# A nanobody against an arrestin-like domain

The target is an arrestin C-terminal-like domain-containing protein from the rotifer Rotaria magnacalcarata, and the sequence used may cover just one domain.

Target sequence: MRPRLCRRNIEKTFVIPVQNSLRIAADRQVQDQKENQNIVSLRGYLENNVVVTGTTFTLHFEVDNPNGSTINKISTYLVQNRQFAASPKEQFIINEHKIKDPQRLQKNQVKDKIDFILPTTLPATCSYHPPSWLPVQDIDIDYYVLIQLHMNRSIEDIVLELPVIVTAVTEPTIDIPPSYESIFSTTQ

Starting binder, a 124-residue nanobody (VHH): QVQLQESGGGLVQAGGSLRLSCAASGRTSRIRIMGWFRQAPGKEREFVAAIYWIIGTTYDADSVKGRFAISRDNAKNTVYLQMNSLKPEDTAVYYCAAQRGTSGARNLDEYDYWGQGTQVTVSS

In silico complex, binder last:
């Protein structure tokens, strides 16, 4: 039996944005921006942070570096976190991309976009934390992209994180015969 | 919650070495940075070293550069502080700390979780 609570969390997320906007066109835009002490700023942006396994999504970022601080490398990562109960956390880099070209990095402004490919085998985003007296264990599966500006040792790196919600292709219902409970509207 | 448990402190002669460990337990999946701070008697708590958990980037204080190294073991949810060429001025309580944020690795105010500390004493 699949963890219905995790699937319901994903379904509720999709349903709620669809009721405020078009189902797939619901803008789940996320962005963040950070600036360090040397006025280097990094902005990251996803047009839609809800993504389907087996598809590609695009990370946009820009760096403003008006004082010409040294940037040694720009790294971007798609990261998966998994933790079950009290087990040690498992963290995996699903994809990574690096920009090391000095001519690009010496510019006062860097703008780029990176495509991340989601394998079809990725588990969906899931967060389930039952009361401790239940015999069911905690489950955490979450995703995010990281953008890291590798500065020199005198300047702290800038690290931005943007959340990503991963969904799987909806399974057909033909393998499970309909019942009053299975067709009740809360499961959409 | 996250619990941090330090170990490896003790008494050592100047020029010697110690390795501190900090095991993290609980809901650790959102920890992004782990670090070490220290506090000598009568002084404020100060930054020693930090590591970004997944990406492995490290920072260290100038006062310990070249002598101390932070590292991690992902399988054990543990960070280490290897302390070499110890000096009497390194005598302090060493605290493990962790944060969910991605910036301010040197700033103690950014850290959400703290261990109870382990005493390191360096005799002359």
């Amino acid at each position: 039996m699949r963890p219905r609570l995790c699937r319901r969390n994903i379904e509720k997320t999709f349903v709620i944005p669809v009721q405020n906007s078009l189902r797939i066109a619901a803008d789940r835009q996320v962005q963040d921006q950070k600036e360090n002490q040397n006025i280097v700023s990094l902005r990251g942006y996803l047009e839609n942070n809800v993504v389907v396994t087996g598809t590609t999504f695009t990370l946009h970022f820009e760096v403003d570096n008006p004082n010409g601080s040294t940037i040694n490398k720009i790294s971007t990562y798609l990261v998966q976190n998994r933790q079950f109960a009290a087990s040690p956390k498992e963290q995996f880099i699903i994809n990574e991309h690096k920009i090391k070209d000095p001519q690009r990095l010496q510019k006062n402004q860097v703008k780029d976009k990176i495509d991340f490919i989601l394998p079809t085998t990725l588990p969906a985003t899931c967060s389930y934390h039952p009361p401790s007296w239940l015999p069911v264990q905690d489950i955490d599966i979450d995703y995010y992209v990281l953008i890291q500006l590798h500065m020199n040792r005198s300047i702290e790196d800038i690290v931005l994180e943007l959340p990503v919600i991963v969904t799987a292709v909806t399974e057909p219902t033909i393998d499970i015969p309909p019942s009053y409970e299975s067709i009740f509207s809360t499961t959409q | 919650q996250v619990q941090l448990q330090e170990s490896g402190g003790g008494l050592v002669q100047a020029g010697g070495s110690l390795r501190l460990s900090c095991a993290a337990s609980g809901r650790t999946s959102r920890i992004r940075i782990m670090g070490w701070f220290r506090q000598a008697p009568g002084k404020e708590r100060e930054f020693v070293a930090a590591i970004y958990w997944i990406i492995g980037t490290t920072y260290d204080a100038d006062s310990v550069k070249g002598r101390f190294a932070i590292s991690r073991d992902n399988a054990k949810n543990t960070v280490y502080l290897q302390m070499n060429s110890l000096k009497p001025e390194d005598t302090a309580v060493y605290y493990c700390a962790a944060q969910r944020g991605t910036s301010g690795a040197r700033n103690l105010d950014e850290y959400d979780y703290w261990g109870q500390g382990t005493q390191v004493t360096v005799s002359s």

The site is a surface of beta strands and adjoining loops. Hydrophobic and aromatic target residues, including Y77, V79, I93, Y144, L146 and V159, lie among polar ones such as N81, Q83, Q91 and Q148. Its charged residues include K34, K89, D138, D140, E156 and E161. Numbering is sequential along each chain and follows no antibody scheme.

All structures and changes in binding described here are computed, and none has been confirmed by measurement. Each variant is compared with the reference, meaning the best design so far, which at first is the starting binder.

## CDR1 and the target strands

The binder with R32->Q is predicted to be a far weaker hit than the reference. In the reference, this CDR1 arginine lies against target Y144 and E161 and forms a salt bridge with E161. Glutamine is shorter and neutral, so it cannot supply that charge pair. The variant has no reliably modelled binding mode, but the loss of charge is a plausible cause.

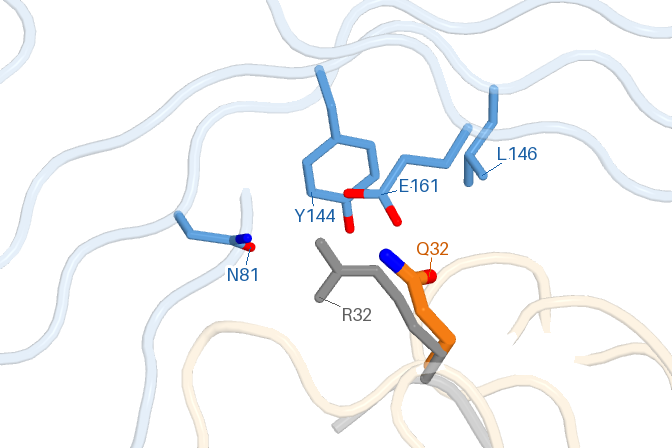
R32->Q near target N81, Y144, L146 and E161, with the old side chain in gray, the new one in orange and target residues in blue. Throughout, dashed lines are the polar contacts of just the one model drawn; only those that persist from model to model count as bonds in the text.

Predicted affinity after R32->K is reduced. Lysine keeps the salt bridge to target E161 and the contact with Y144, but no longer packs against E161. Positive charge alone therefore seems insufficient: arginine's broad, flat guanidinium group probably fits here better than lysine's small amino group. R32 stays.

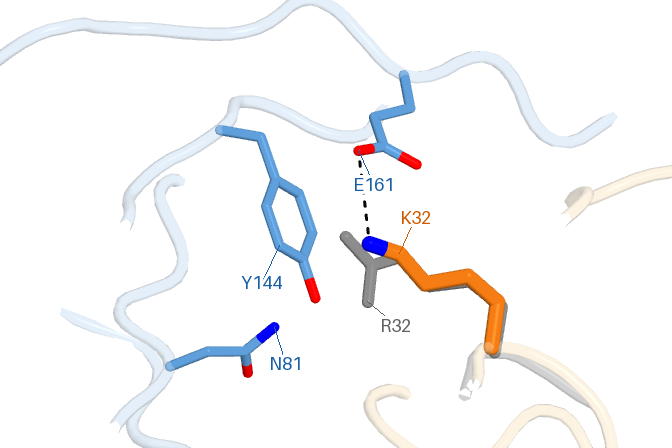
R32->K beside target N81, Y144 and E161.

The modelled affinity of the I31->Y variant comes out about even with the reference. The CDR1 isoleucine only grazes target K89 and Q91, whereas tyrosine rests against K89 and hydrogen-bonds to it through the backbone. Added contacts evidently need not bring a net gain, and the mutation is not kept.

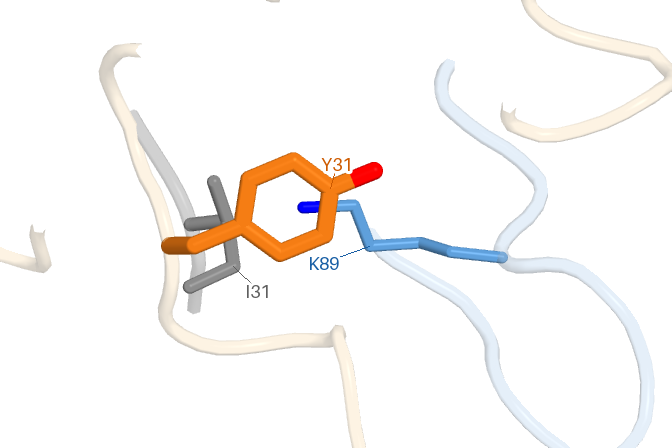
I31->Y next to target K89.

## CDR2 position 52 and other loop contacts

The binder with R32->H and Y52->L is expected to be a much weaker hit than the reference. Histidine is shorter than arginine and mostly uncharged, a poor partner for target E161. Leucine removes the CDR2 aromatic ring that lies on target V159. No dependable complex emerges, and either mutation could be responsible.

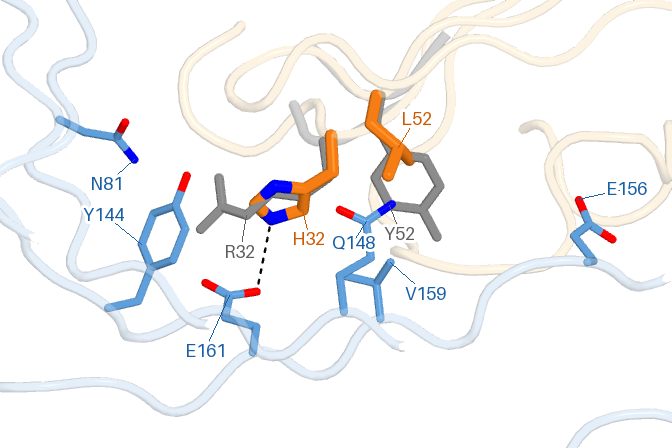
R32->H and Y52->L among target N81, Y144, Q148, E156, V159 and E161.

After S29->D with Y52->R, predicted affinity falls sharply. Binder S29 in CDR1 makes backbone hydrogen bonds to target N81 and Q83 and packs against Q83. Aspartate might be repelled by nearby target D140 and D142, while arginine brings a charge to hydrophobic V159. The variant's placement is too uncertain to check either idea.

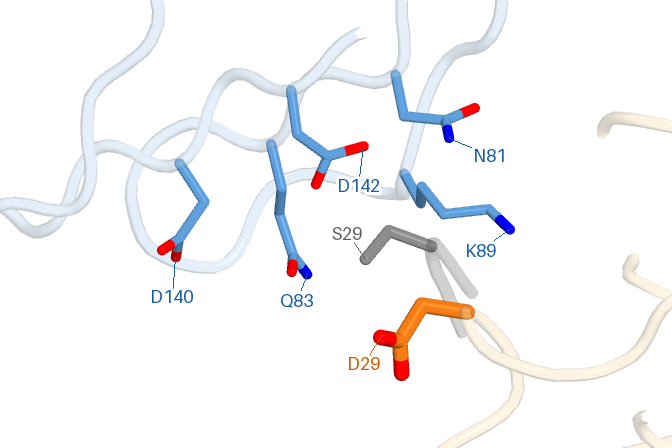
S29->D with target N81, Q83, K89, D140 and D142.

The variant carrying Y52->A and T57->H comes out far behind the reference in computed affinity. Alanine removes most of the side chain that covers target V159, and histidine replaces a CDR2 threonine that hydrogen-bonds to target Q148. Again no binding mode is convincing, and the two effects cannot be separated. The starting binder remains the reference.

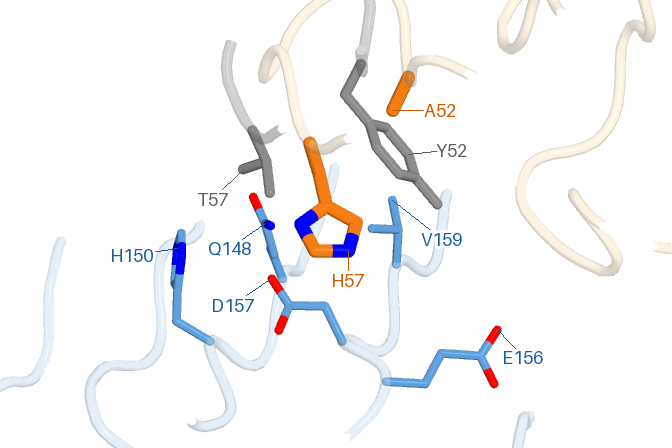
T57->H and Y52->A near target Q148, H150, E156, D157 and V159.

## The CDR2 tip and the CDR1 backbone

The binder with I54->V is predicted to be a stronger hit than the reference. Isoleucine at this CDR2 position packs against target Q91 and I93. Valine, one carbon smaller, keeps those contacts and also meets V79. The shorter branched side chain probably settles more neatly onto this largely hydrophobic patch. This variant becomes the reference.

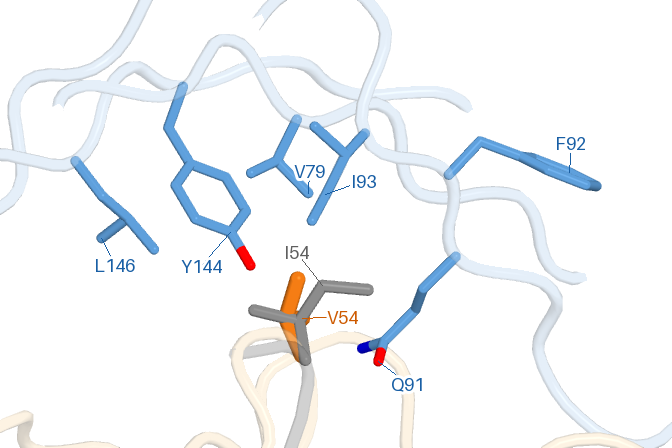
I54->V among target V79, Q91, F92, I93, Y144 and L146.

Computed affinity after R27->S with V54->I is greatly reduced. In the reference, CDR1 residue R27 packs against and hydrogen-bonds to target H129 and forms a salt bridge with D140. Serine makes no lasting contact. The restored isoleucine touches target V79, Q91 and Y144 but leaves I93, and binder T28 loses its hydrogen bonds to target Q83. Returning to isoleucine should cost something by itself, though the size of the drop suggests that the arginine matters too.

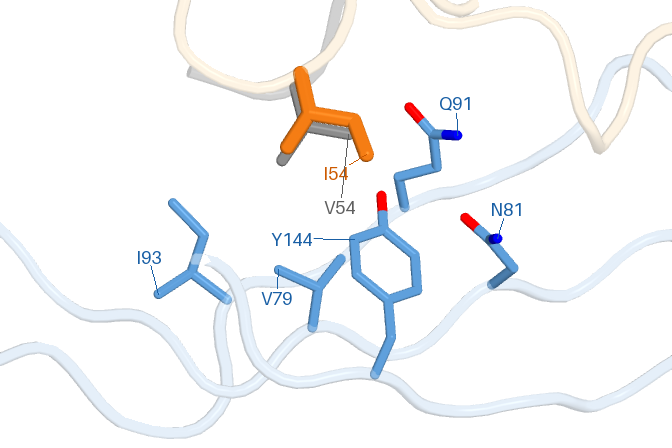
V54->I with target V79, N81, Q91, I93 and Y144.

The variant with S29->H and G56->E comes out ahead of the reference in predicted affinity. Here the serine has a backbone hydrogen bond to target Q83. Histidine keeps it, adds one to N81 and lays its ring against D140. CDR2 position 56 has no persistent target contact as either glycine or glutamate.

Elsewhere, binder R27 pairs with target D138, I55 reaches target V159, and Y59 bonds to the backbone of target D157. Binder Y52 loses contact with target L146, and W53 loses its hydrogen bond to target Q91. Histidine offers the more visible explanation, but neither mutation is tested alone. Both pass into the new reference.

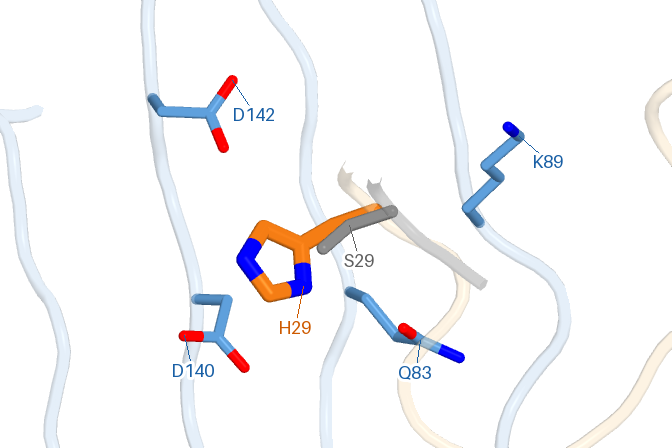
S29->H beside target Q83, K89, D140 and D142.

## Contacts across the three loops

The binder with A105->N is modelled as a weaker hit than the reference. This CDR3 alanine hydrogen-bonds through its backbone to target E156. Asparagine holds no stable contact, and neighboring G104 also loses its backbone bond to E156, although binder T102 gains contacts with target K34 and E161. A side chain can influence backbone shape, and asparagine may shift this stretch away from its partner.

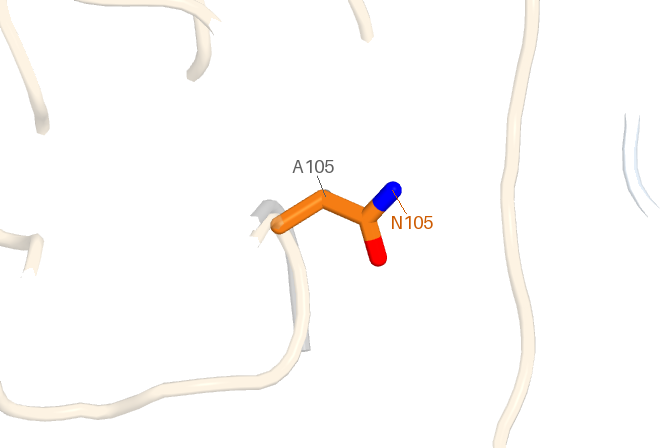
A105->N, with the old binder laid onto the new pose and no target residue near enough to draw.

Following R32->K with V54->F, expected affinity drops steeply. Lysine retains the contacts with target Y144 and E161, though this mutation alone was already unfavorable. Phenylalanine gives up target V79 and I93, packing against Q91 and L146 and making a backbone bond to Q91. Its CDR2 neighbors W53 and I55 lose their packing on target Q91 and V159, and binder R27 loses target D138. The ring may be too bulky here, but its share of the loss is not isolated.

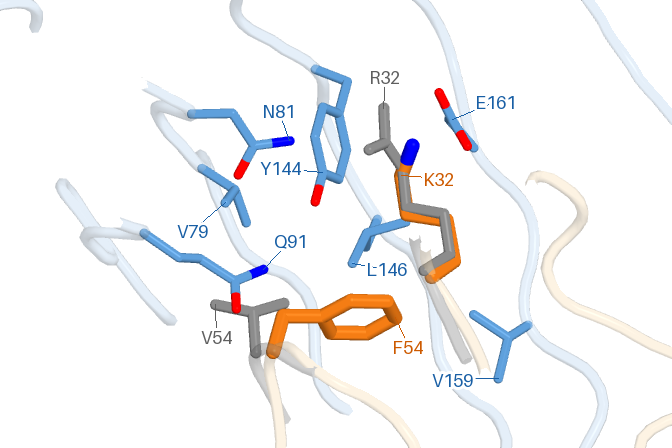
V54->F and R32->K among target V79, N81, Q91, Y144, L146, V159 and E161.

Set against the reference, the variant with H29->S and S103->I comes out far behind in modelled affinity. Serine at 29 touches target K89 but loses the backbone bonds to N81 and Q83 and the contact with D140. In CDR3, isoleucine lies against target K34 but lacks the hydroxyl with which serine can hydrogen-bond to it. Both positions lose polar interactions, so either could account for the result. Neither mutation is kept.

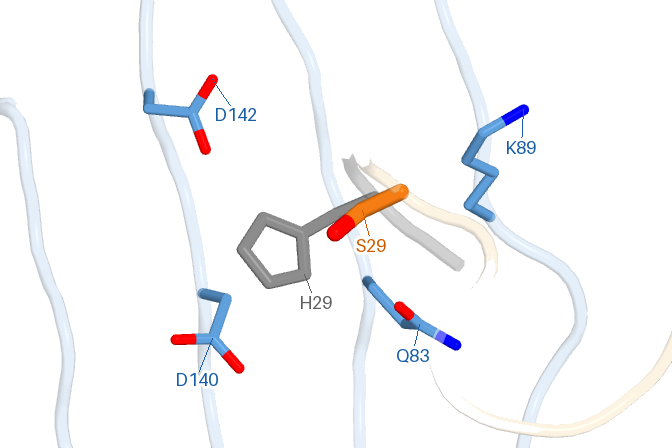
H29->S near target Q83, K89, D140 and D142.

## Polar surroundings of CDR2 and CDR1

The binder with W53->D is predicted to be a stronger hit than the reference. The CDR2 tryptophan packs against target K89 and Q91. Aspartate forms a salt bridge with K89 and a hydrogen bond to Q91, while still packing against Q91. These polar partners appear to favor a complementary charge over a large aromatic surface. The variant becomes the reference.

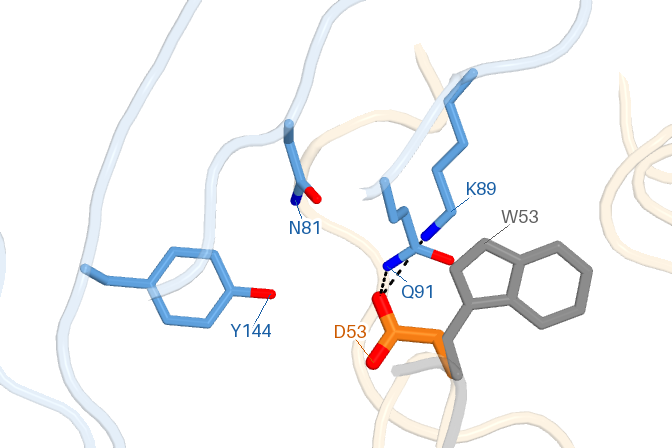
W53->D with target N81, K89, Q91 and Y144.

Predicted affinity after Y52->R alone is lowered. Arginine still touches target V159, but binder Y59 loses its bond to the backbone of target D157, and A105 loses its bond to target E156. Tyrosine's rigid ring may support the surrounding loops better, which would also fit the earlier paired mutations at this position.

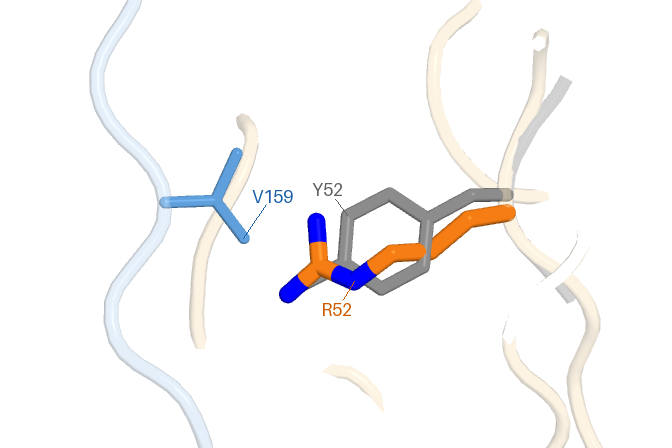
Y52->R against target V159.

The computed affinity of the T57->H variant comes out behind the reference. Histidine trades the threonine's hydrogen bond to target Q148 for a hydrogen bond and packing with D157, while binder S103 loses its bond to target K34. The new contacts apparently do not repay those lost, so T57 stays.

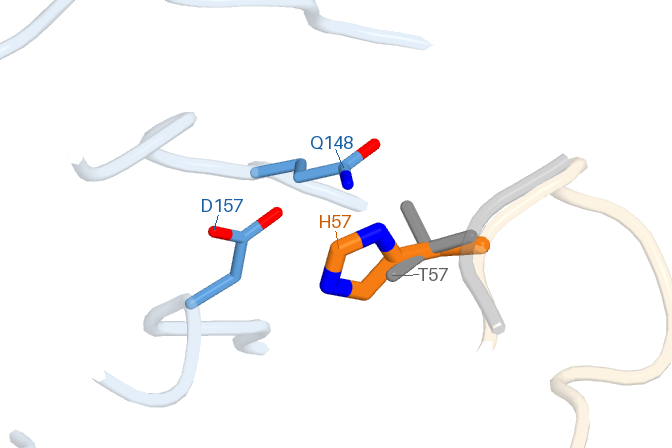
T57->H near target Q148 and D157.

The binder with R30->H is expected to be a hit comparable to the reference. This CDR1 arginine only brushes target D142, and histidine makes no sustained contact, so there seems little to lose. The reference is unchanged.

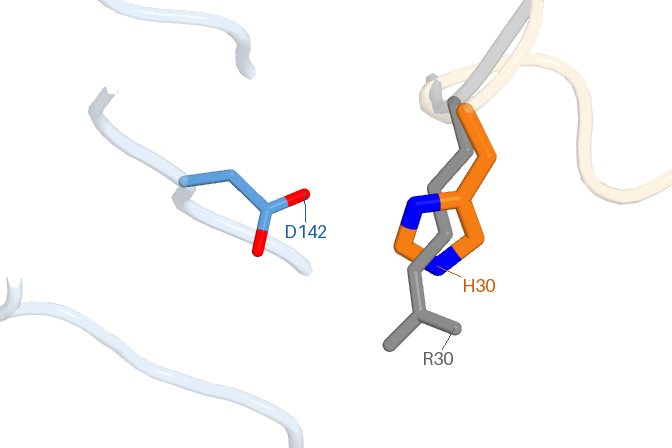
R30->H near target D142.

## The assembled interface

The best design overall carries S29->H, W53->D, I54->V and G56->E. It is predicted to bind far more strongly than the starting binder, and its interface is modelled with confidence.

Final sequence: QVQLQESGGGLVQAGGSLRLSCAASGRTHRIRIMGWFRQAPGKEREFVAAIYDVIETTYDADSVKGRFAISRDNAKNTVYLQMNSLKPEDTAVYYCAAQRGTSGARNLDEYDYWGQGTQVTVSS

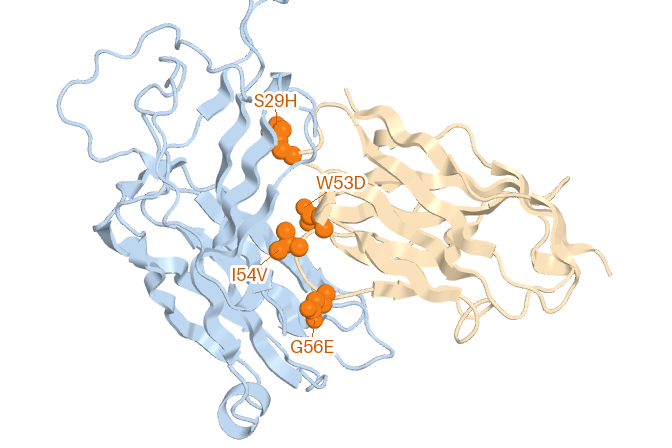
The whole final complex, with the target in pale blue, the binder in pale orange and side chains that differ from the start as orange spheres.

## What this target wants from a binder

In CDR1, the predictions favor arginine at 32, against target Y144 and E161, and backbone hydrogen bonds from positions 26, 28 and 29 to the strand bearing target N81 and Q83. Histidine at 29 and arginine at 27 appear useful, although the evidence comes from paired mutations. Positions 30 and 31 tolerate the substitutions tried.

In CDR2, they favor tyrosine at 52 over target V159, aspartate at 53 facing target K89 and Q91, a compact valine at 54 against target V79 and I93, and threonine at 57 for target Q148. Any contribution from glutamate at 56 is unresolved. In CDR3, T102 and S103 provide small polar partners for target K34, and alanine at 105 preserves a backbone bond to target E156.

The predictions argue against replacing R32, even with lysine, against removing the ring at 52, and against larger side chains at 54, 57 or 105. On this surface they favor matched charges and compact side chains that leave neighboring hydrogen bonds intact.